Engineer: The target is a fibronectin type III domain-containing protein from Nitrosopumilus: MLFTLVVILNFDDVHAQPLQEVNADVIEFDGTFATVKISWNDNGASYYKVGCVSCMPNLSDTTTENLMVLANVASFADGNALLYVIAYDDADEIISAKQVMVKLK

The starting nanobody, numbered sequentially along its chain, is: QVQLVESGGGMVQPGGSLRLSCAASGFTSPPDLMSWVRRAPGKGPEWVSTIMLGLGTINYADSVKGRFTISRDNAKNTLYLQMNSLKPEDTALYYCAANLRRENIFHWGQGTQVTVSS

Backbone model:
Amino acid sequence: MLFTLVVILNFDDVHAQPLQEVNADVIEFDGTFATVKISWNDNGASYYKVGCVSCMPNLSDTTTENLMVLANVASFADGNALLYVIAYDDADEIISAKQVMVKLK
Amino acid sequence: QVQLVESGGGMVQPGGSLRLSCAASGFTSPPDLMSWVRRAPGKGPEWVSTIMLGLGTINYADSVKGRFTISRDNAKNTLYLQMNSLKPEDTALYYCAANLRRENIFHWGQGTQVTVSS
Repeated sequence: MLFTLVVILNFDDVHAQPLQEVNADVIEFDGTFATVKISWNDNGASYYKVGCVSCMPNLSDTTTENLMVLANVASFADGNALLYVIAYDDADEIISAKQVMVKLK
Repeated sequence: QVQLVESGGGMVQPGGSLRLSCAASGFTSPPDLMSWVRRAPGKGPEWVSTIMLGLGTINYADSVKGRFTISRDNAKNTLYLQMNSLKPEDTALYYCAANLRRENIFHWGQGTQVTVSS
């Protein structure tokens, strides 16, 4: 009798940790524009994009570190700035994303 | 060239519903996020809703939560905003915006007008 060996493939590739500790700190505010430090957990991504939905133009940039300082951050009419962090793998696919609302006024 | 074209605006009575569409074309890479932003007459822009594509994460401004629903048809590259229980304060020009993978700018449409009045 021939036994078929079933090989169970164990993928060691756990899905990336979510972005959970996204913090935005207003460093400076002149009444119209802020400088904001955004920081987050190291979640195993290859790189990050950080941007500002409430800002026009020049709304995003990339980094391999787990923080970024954005200058010229503007708010919506209600005084809130909307920022985001997107984490990418080495194939440029999104593995996690987080939106952060920051009160400027 | 990336184009976003909003449609579906119009006049409606308080308590009514509208569905806005944002038809996208010319995307050179997948969108990472898309948003709805509105501008009432004489006021600055106000954020309404964002969808972060790839993961499907959705956020709403408190003023519209429970009344508005953002969604996307991936096959048609079309973003939607279903607006229910409309109020006079929802009167605004509604813009669609998108940030594409590997791009550092947002693309904006020209907007579609929503007017809620008796």

Analyst: Every structure and outcome here comes from computation, not from measurement.

Engineer: Following N99P and F106L, how does the binder compare with the starting design?

Analyst: It is predicted to bind far worse. Originally, binder N99 hydrogen-bonds to target K49 and Y84, and binder F106 rests against target V53 and Y84. The mutant cannot be placed reliably, so its contacts offer no explanation.

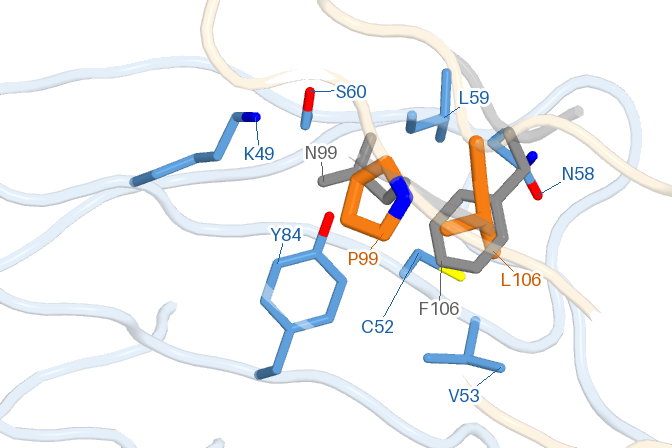
N99P and F106L near target K49, V53 and Y84, with old side chains gray, new ones orange and target residues blue. In every panel, a dashed line is a polar contact in that particular model; a bond that most other predictions lack is treated as absent in the text.

Engineer: Describe how the M52I, N99D mutant binds compared with the start.

Analyst: It is modelled to bind more tightly, and both mutations are kept. Binder D99 retains the hydrogen bond to target Y84 and forms a salt bridge with K49. Binder I52 keeps target A97 but trades Y84, K98 and Q99 for I94. Pairing opposite charges plausibly helps, though either mutation could contribute.

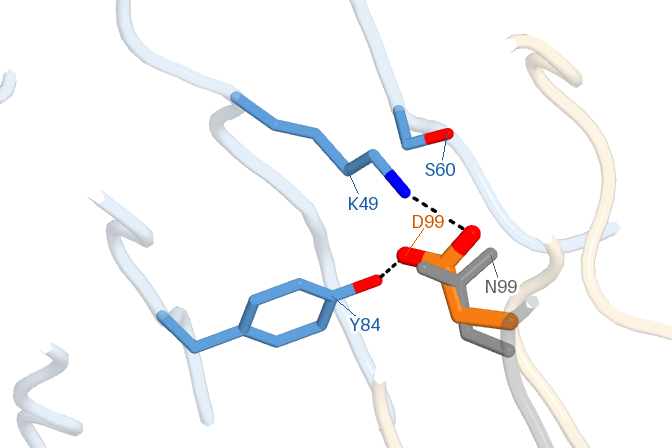
N99D beside target K49, S60 and Y84.

Engineer: Is L33I with N59L an improvement on the best design so far?

Analyst: No, a predicted step backward. Binder I33 adds target I86 to its Y84 contact, and binder L59 stays against target Q99. However, binder W47 loses target Q99 and binder I52 loses target I94, which may outweigh the gains.

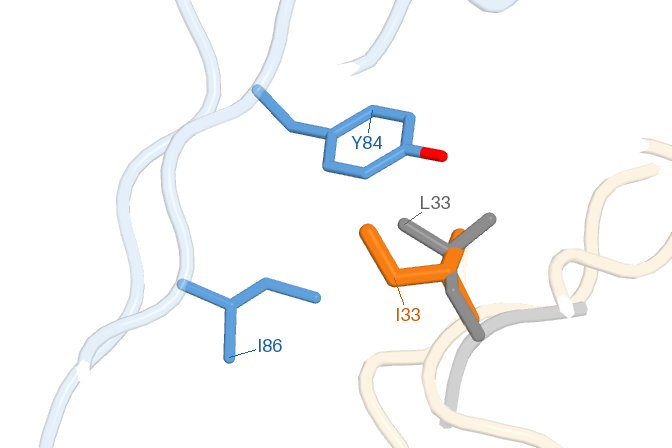
L33I beside target Y84 and I86.

Engineer: How does binding compare after L33F and N104H?

Analyst: It is predicted to be better, and both carry forward. Binder F33 keeps target Y84 and also reaches V53, suggesting that a ring fills this hydrophobic patch better than leucine. Binder 104 only grazes the target before and after, while binder R101 gains packing against target D92. Neither mutation can take sole credit.

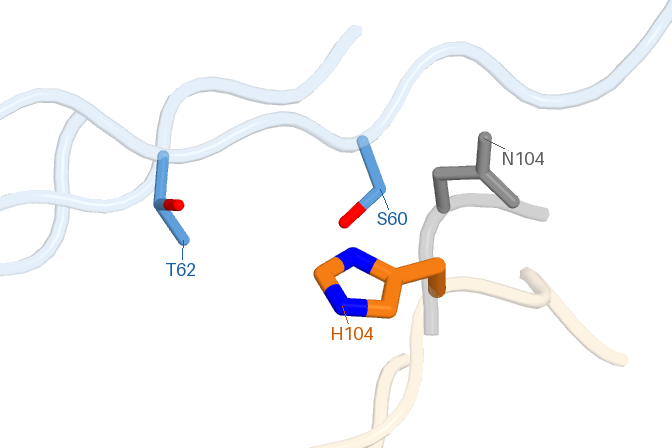
N104H beside target S60 and T62.

Engineer: Describe the binding of the F33L, I52M mutant.

Analyst: It is expected to be weaker than that of the best design so far. Binder M52 regains target K98 and Q99, but binder L33 loses target V53, and binder R101 loses packing against target Y88 and D92. Methionine's longer reach apparently does not compensate.

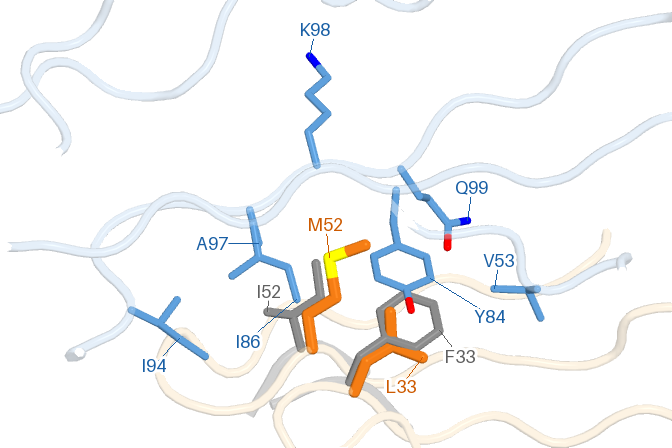
F33L and I52M with target V53, Y84, A97, K98 and Q99.

Engineer: Does D99L with H104N improve the design?

Analyst: No, it is a large predicted setback. Binder L99 still touches target Y84 but loses the K49 salt bridge and the hydrogen bonds to S60 and Y84. Binder N104 gains hydrogen bonds to target S60, which seem a poor substitute.

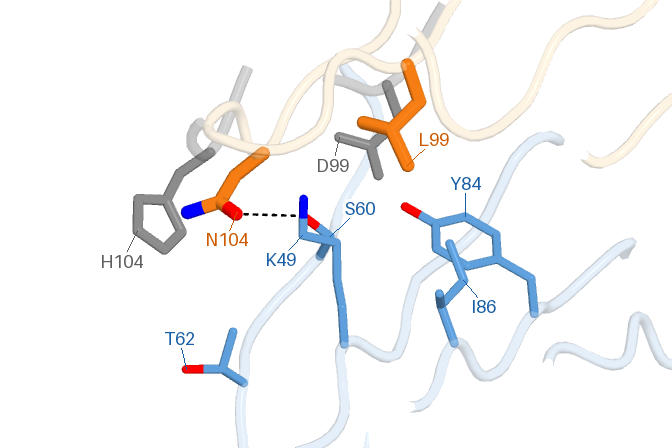
D99L and H104N with target K49, S60 and Y84.

Engineer: Following L100D and I105R, how does the binder fare?

Analyst: Computed binding is worse. Binder 100 bonds to target K49 through its backbone either way, so the new acid adds no salt bridge, and binder 105 remains peripheral. Binder R101 loses packing against target Y88 and D92, a possible indirect cost.

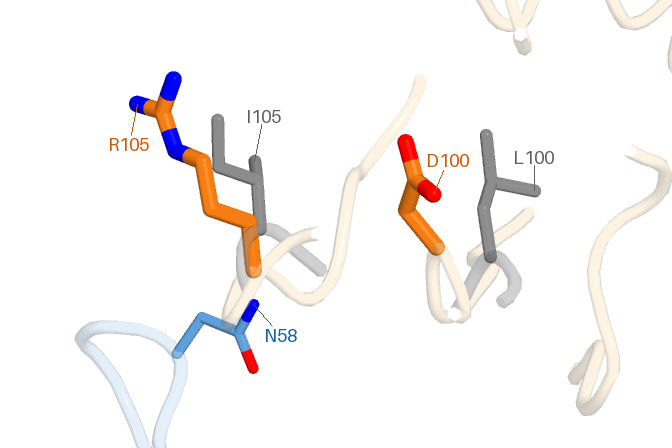
L100D and I105R with target N58.

Engineer: How tightly does the G54A, D99N mutant bind?

Analyst: Far more weakly than the best design so far, by prediction. Binder A54 gains a contact with target I94. Binder N99 still hydrogen-bonds to target K49 and Y84, but a neutral amide cannot form the salt bridge. That is a likely cost, though replacing a flexible glycine may also matter.

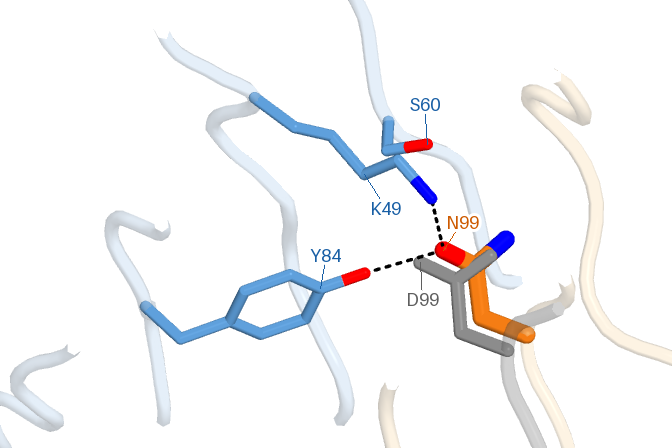
D99N beside target K49, S60 and Y84.

Engineer: Is F33L with D99E a step forward?

Analyst: No, the prediction is a long step backward. Binder E99 keeps the salt bridge to target K49 but loses aspartate's packing against K49 and Y84, perhaps because it is longer. Binder L33 also gives up target V53, so the blame cannot be divided.

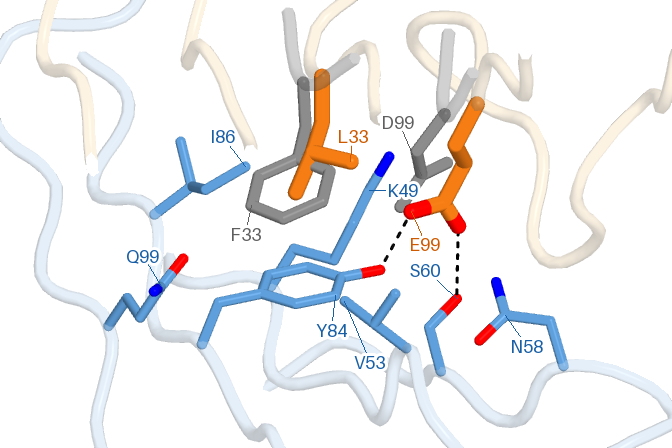
F33L and D99E with target K49, V53, S60 and Y84.

Engineer: After R102L and H104D, how does binding compare?

Analyst: It is modelled as worse. Binder L102 loses arginine's salt bridge to target D92, and binder D104 brings a negative charge near target D61, where histidine made only glancing contacts nearby. Both changes appear ill suited to these acidic neighbours.

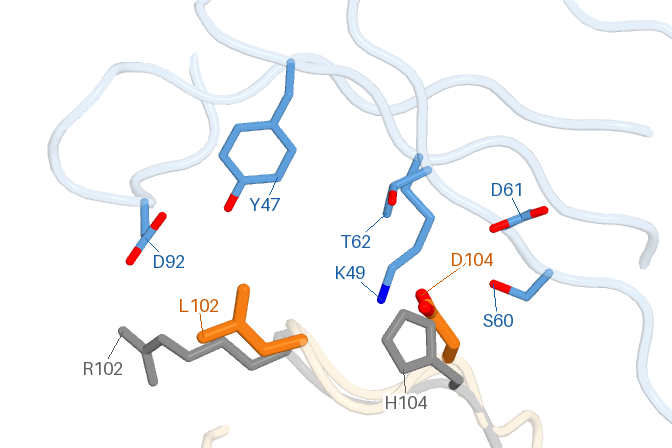
R102L and H104D with target K49, D61 and D92.

Engineer: Describe how the D99E, F106D mutant binds.

Analyst: Its predicted binding is far weaker. Binder E99 again keeps the bridge to target K49 without aspartate's packing. Binder F106 lay against target V53 and N58, whereas D106 only skims N58. A charged group probably suits the nonpolar valine poorly.

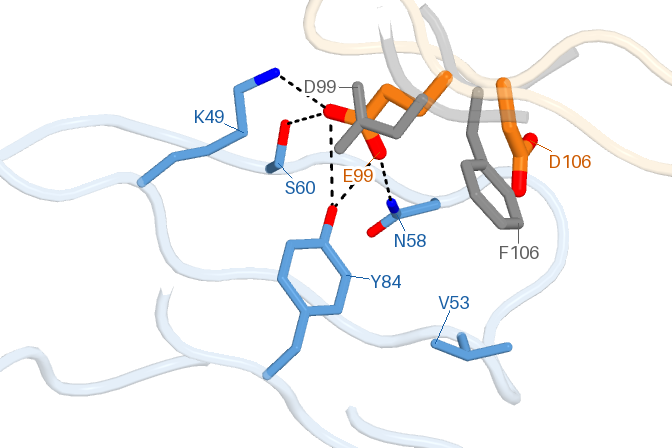
D99E and F106D with target K49, V53, N58 and Y84.

Engineer: Is D32F with L55W an improvement?

Analyst: No, computed binding falls sharply. Binder 32 loses its hydrogen bond to target Y88 and meets I94 and A97 instead. Binder 55 leaves target I94, S96 and A97 for P18. The two bulky rings may push the binder into a different fit.

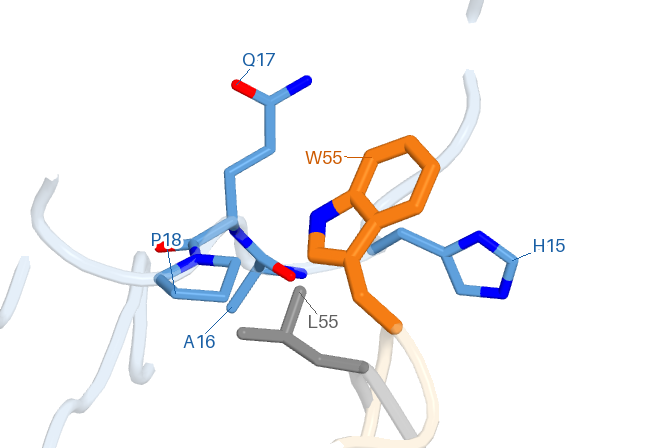
L55W near target H15, A16, Q17 and P18, with the old binder laid onto the new pose.

Engineer: Following D99N and H104N, how does the binder compare with the best design so far?

Analyst: It is expected to bind worse. Binder N99 keeps only a hydrogen bond to target K49. Binder N104 gains backbone hydrogen bonds with target S60, but these again seem unable to replace what aspartate provides.

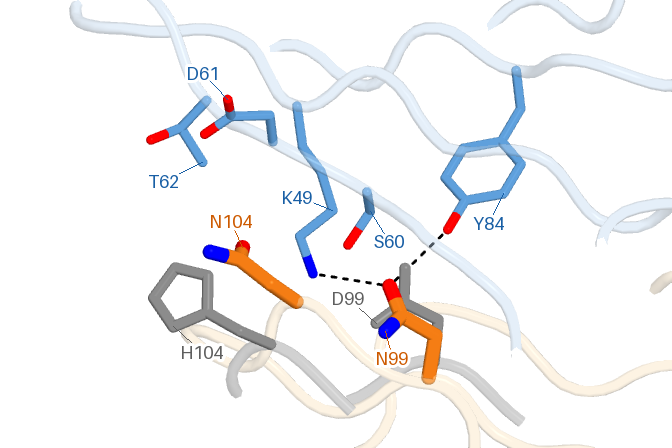
D99N and H104N with target K49, S60 and Y84.

Engineer: Describe binding with R101N and F106V.

Analyst: It is predicted to be weaker. Binder N101 retains target Y88 and the bond to D92's backbone, but loses the E93 salt bridge. Binder V106 loses the ring's packing against target V53 and N58. Lost charge and shorter reach could both contribute.

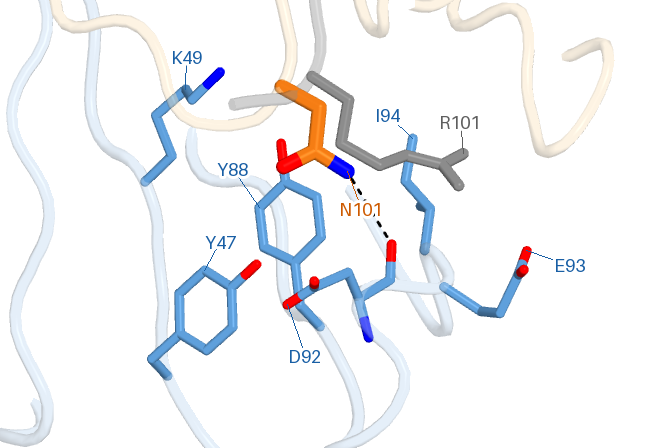
R101N beside target Y88, D92 and E93.

Engineer: Does F33W with L53F improve on the best design so far?

Analyst: No, it is modelled as much worse. Binder W33 still contacts target V53 and Y84, and binder 53 still just brushes target I94. Binder R101 loses packing against target D92, but the contacts do not explain so large a drop.

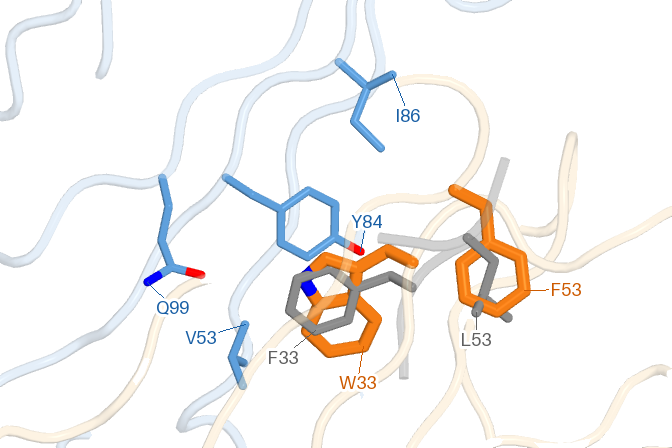
F33W and L53F with target V53, Y84 and I86.

Engineer: How does the binder fare after I58T and F106L?

Analyst: It is predicted to bind better, and both mutations are kept. Binder 58 has no steady target contact in either form. Binder L106 swaps the ring's packing against target V53 and N58 for light touches on those residues, C52 and Y84. The contacts leave this gain unexplained.

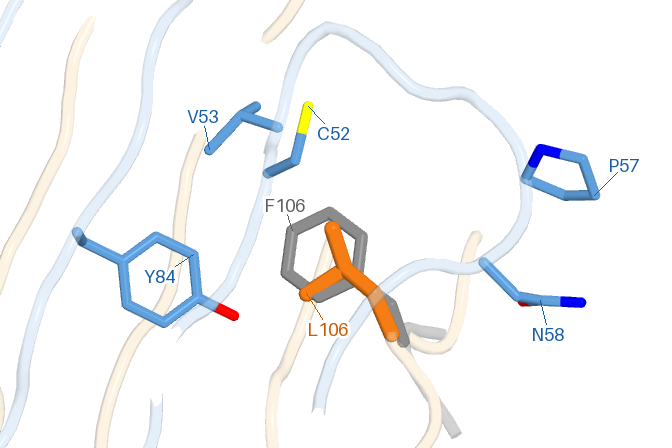
F106L beside target C52, V53, N58 and Y84.

Engineer: Against that design, how tightly does the D32F, R101L mutant bind?

Analyst: Far more weakly, by prediction. Binder F32 loses the hydrogen bond to target Y88, and binder L101 loses the salt bridge to target E93 and the bond to D92's backbone. Both still lie against target Y88, suggesting that nonpolar contact alone is insufficient here.

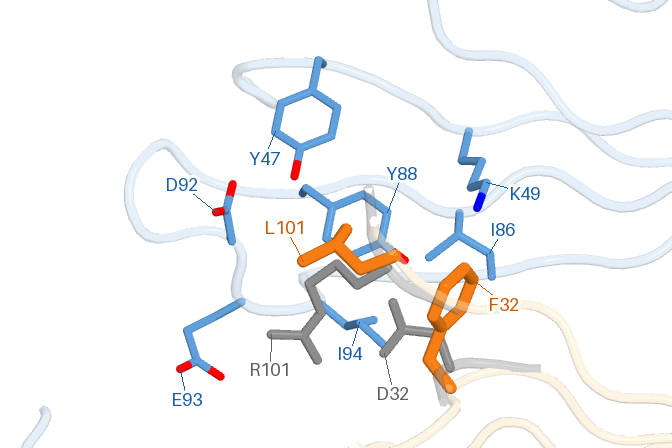
D32F and R101L with target Y88, D92, E93 and I94.

Engineer: Is D99R with H104N an improvement?

Analyst: No, a major predicted step backward. Beforehand, binder D99 pairs with target K49 and binder H104 hydrogen-bonds to target D61. No trustworthy arrangement emerges for the mutant, so repulsion between arginine and that lysine is only an inference.

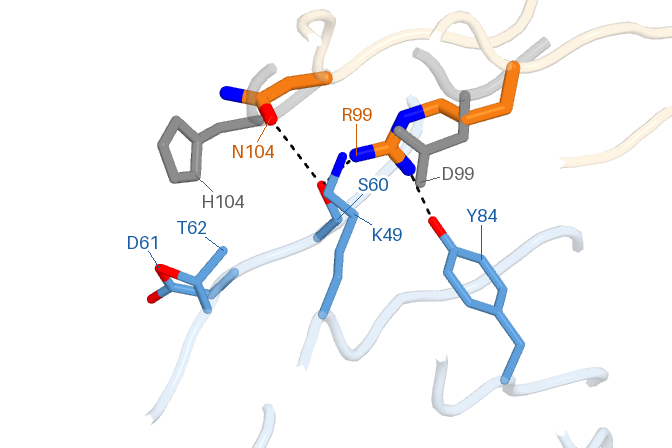
D99R and H104N with target K49, D61 and Y84.

Engineer: Which design is best overall?

Analyst: The one carrying L33F, M52I, I58T, N99D, N104H and F106L. Its interface is confidently modelled, and it is predicted to bind far better than the start: QVQLVESGGGMVQPGGSLRLSCAASGFTSPPDFMSWVRRAPGKGPEWVSTIILGLGTTNYADSVKGRFTISRDNAKNTLYLQMNSLKPEDTALYYCAADLRREHILHWGQGTQVTVSS

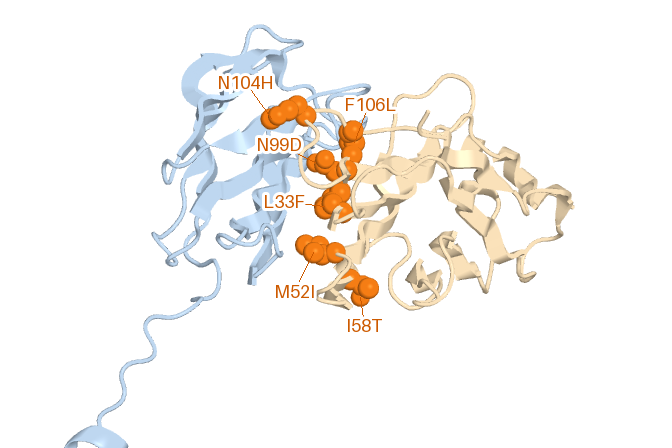
The final complex, with the target pale blue, the binder pale orange and side chains that differ from the start as orange spheres.

Engineer: What does this target want from a binder?

Analyst: The mutations come in pairs, so individual preferences are inferred. The predictions most consistently favor a short acid, aspartate, at binder 99, engaging target K49, S60 and Y84. They also favor phenylalanine at binder 33 against target V53 and Y84, aspartate at binder 32 bonding to target Y88, and arginines at binder 101 and 102 facing target E93 and D92.

Medium-sized hydrophobic side chains appear to suit binder 52 and 55, near target A97, and binder 106, near target V53. Binder H104 supplies a hydrogen bond to target D61. Binder framework residues V37, P45 and W47 cover target F76, although no mutant tests them.

The predictions disfavor designs that lengthen, neutralize or reverse the acid at binder 99, remove those arginines, put acids at binder 104 or 106, or introduce phenylalanine at binder 32 or tryptophan at binder 33 or 55.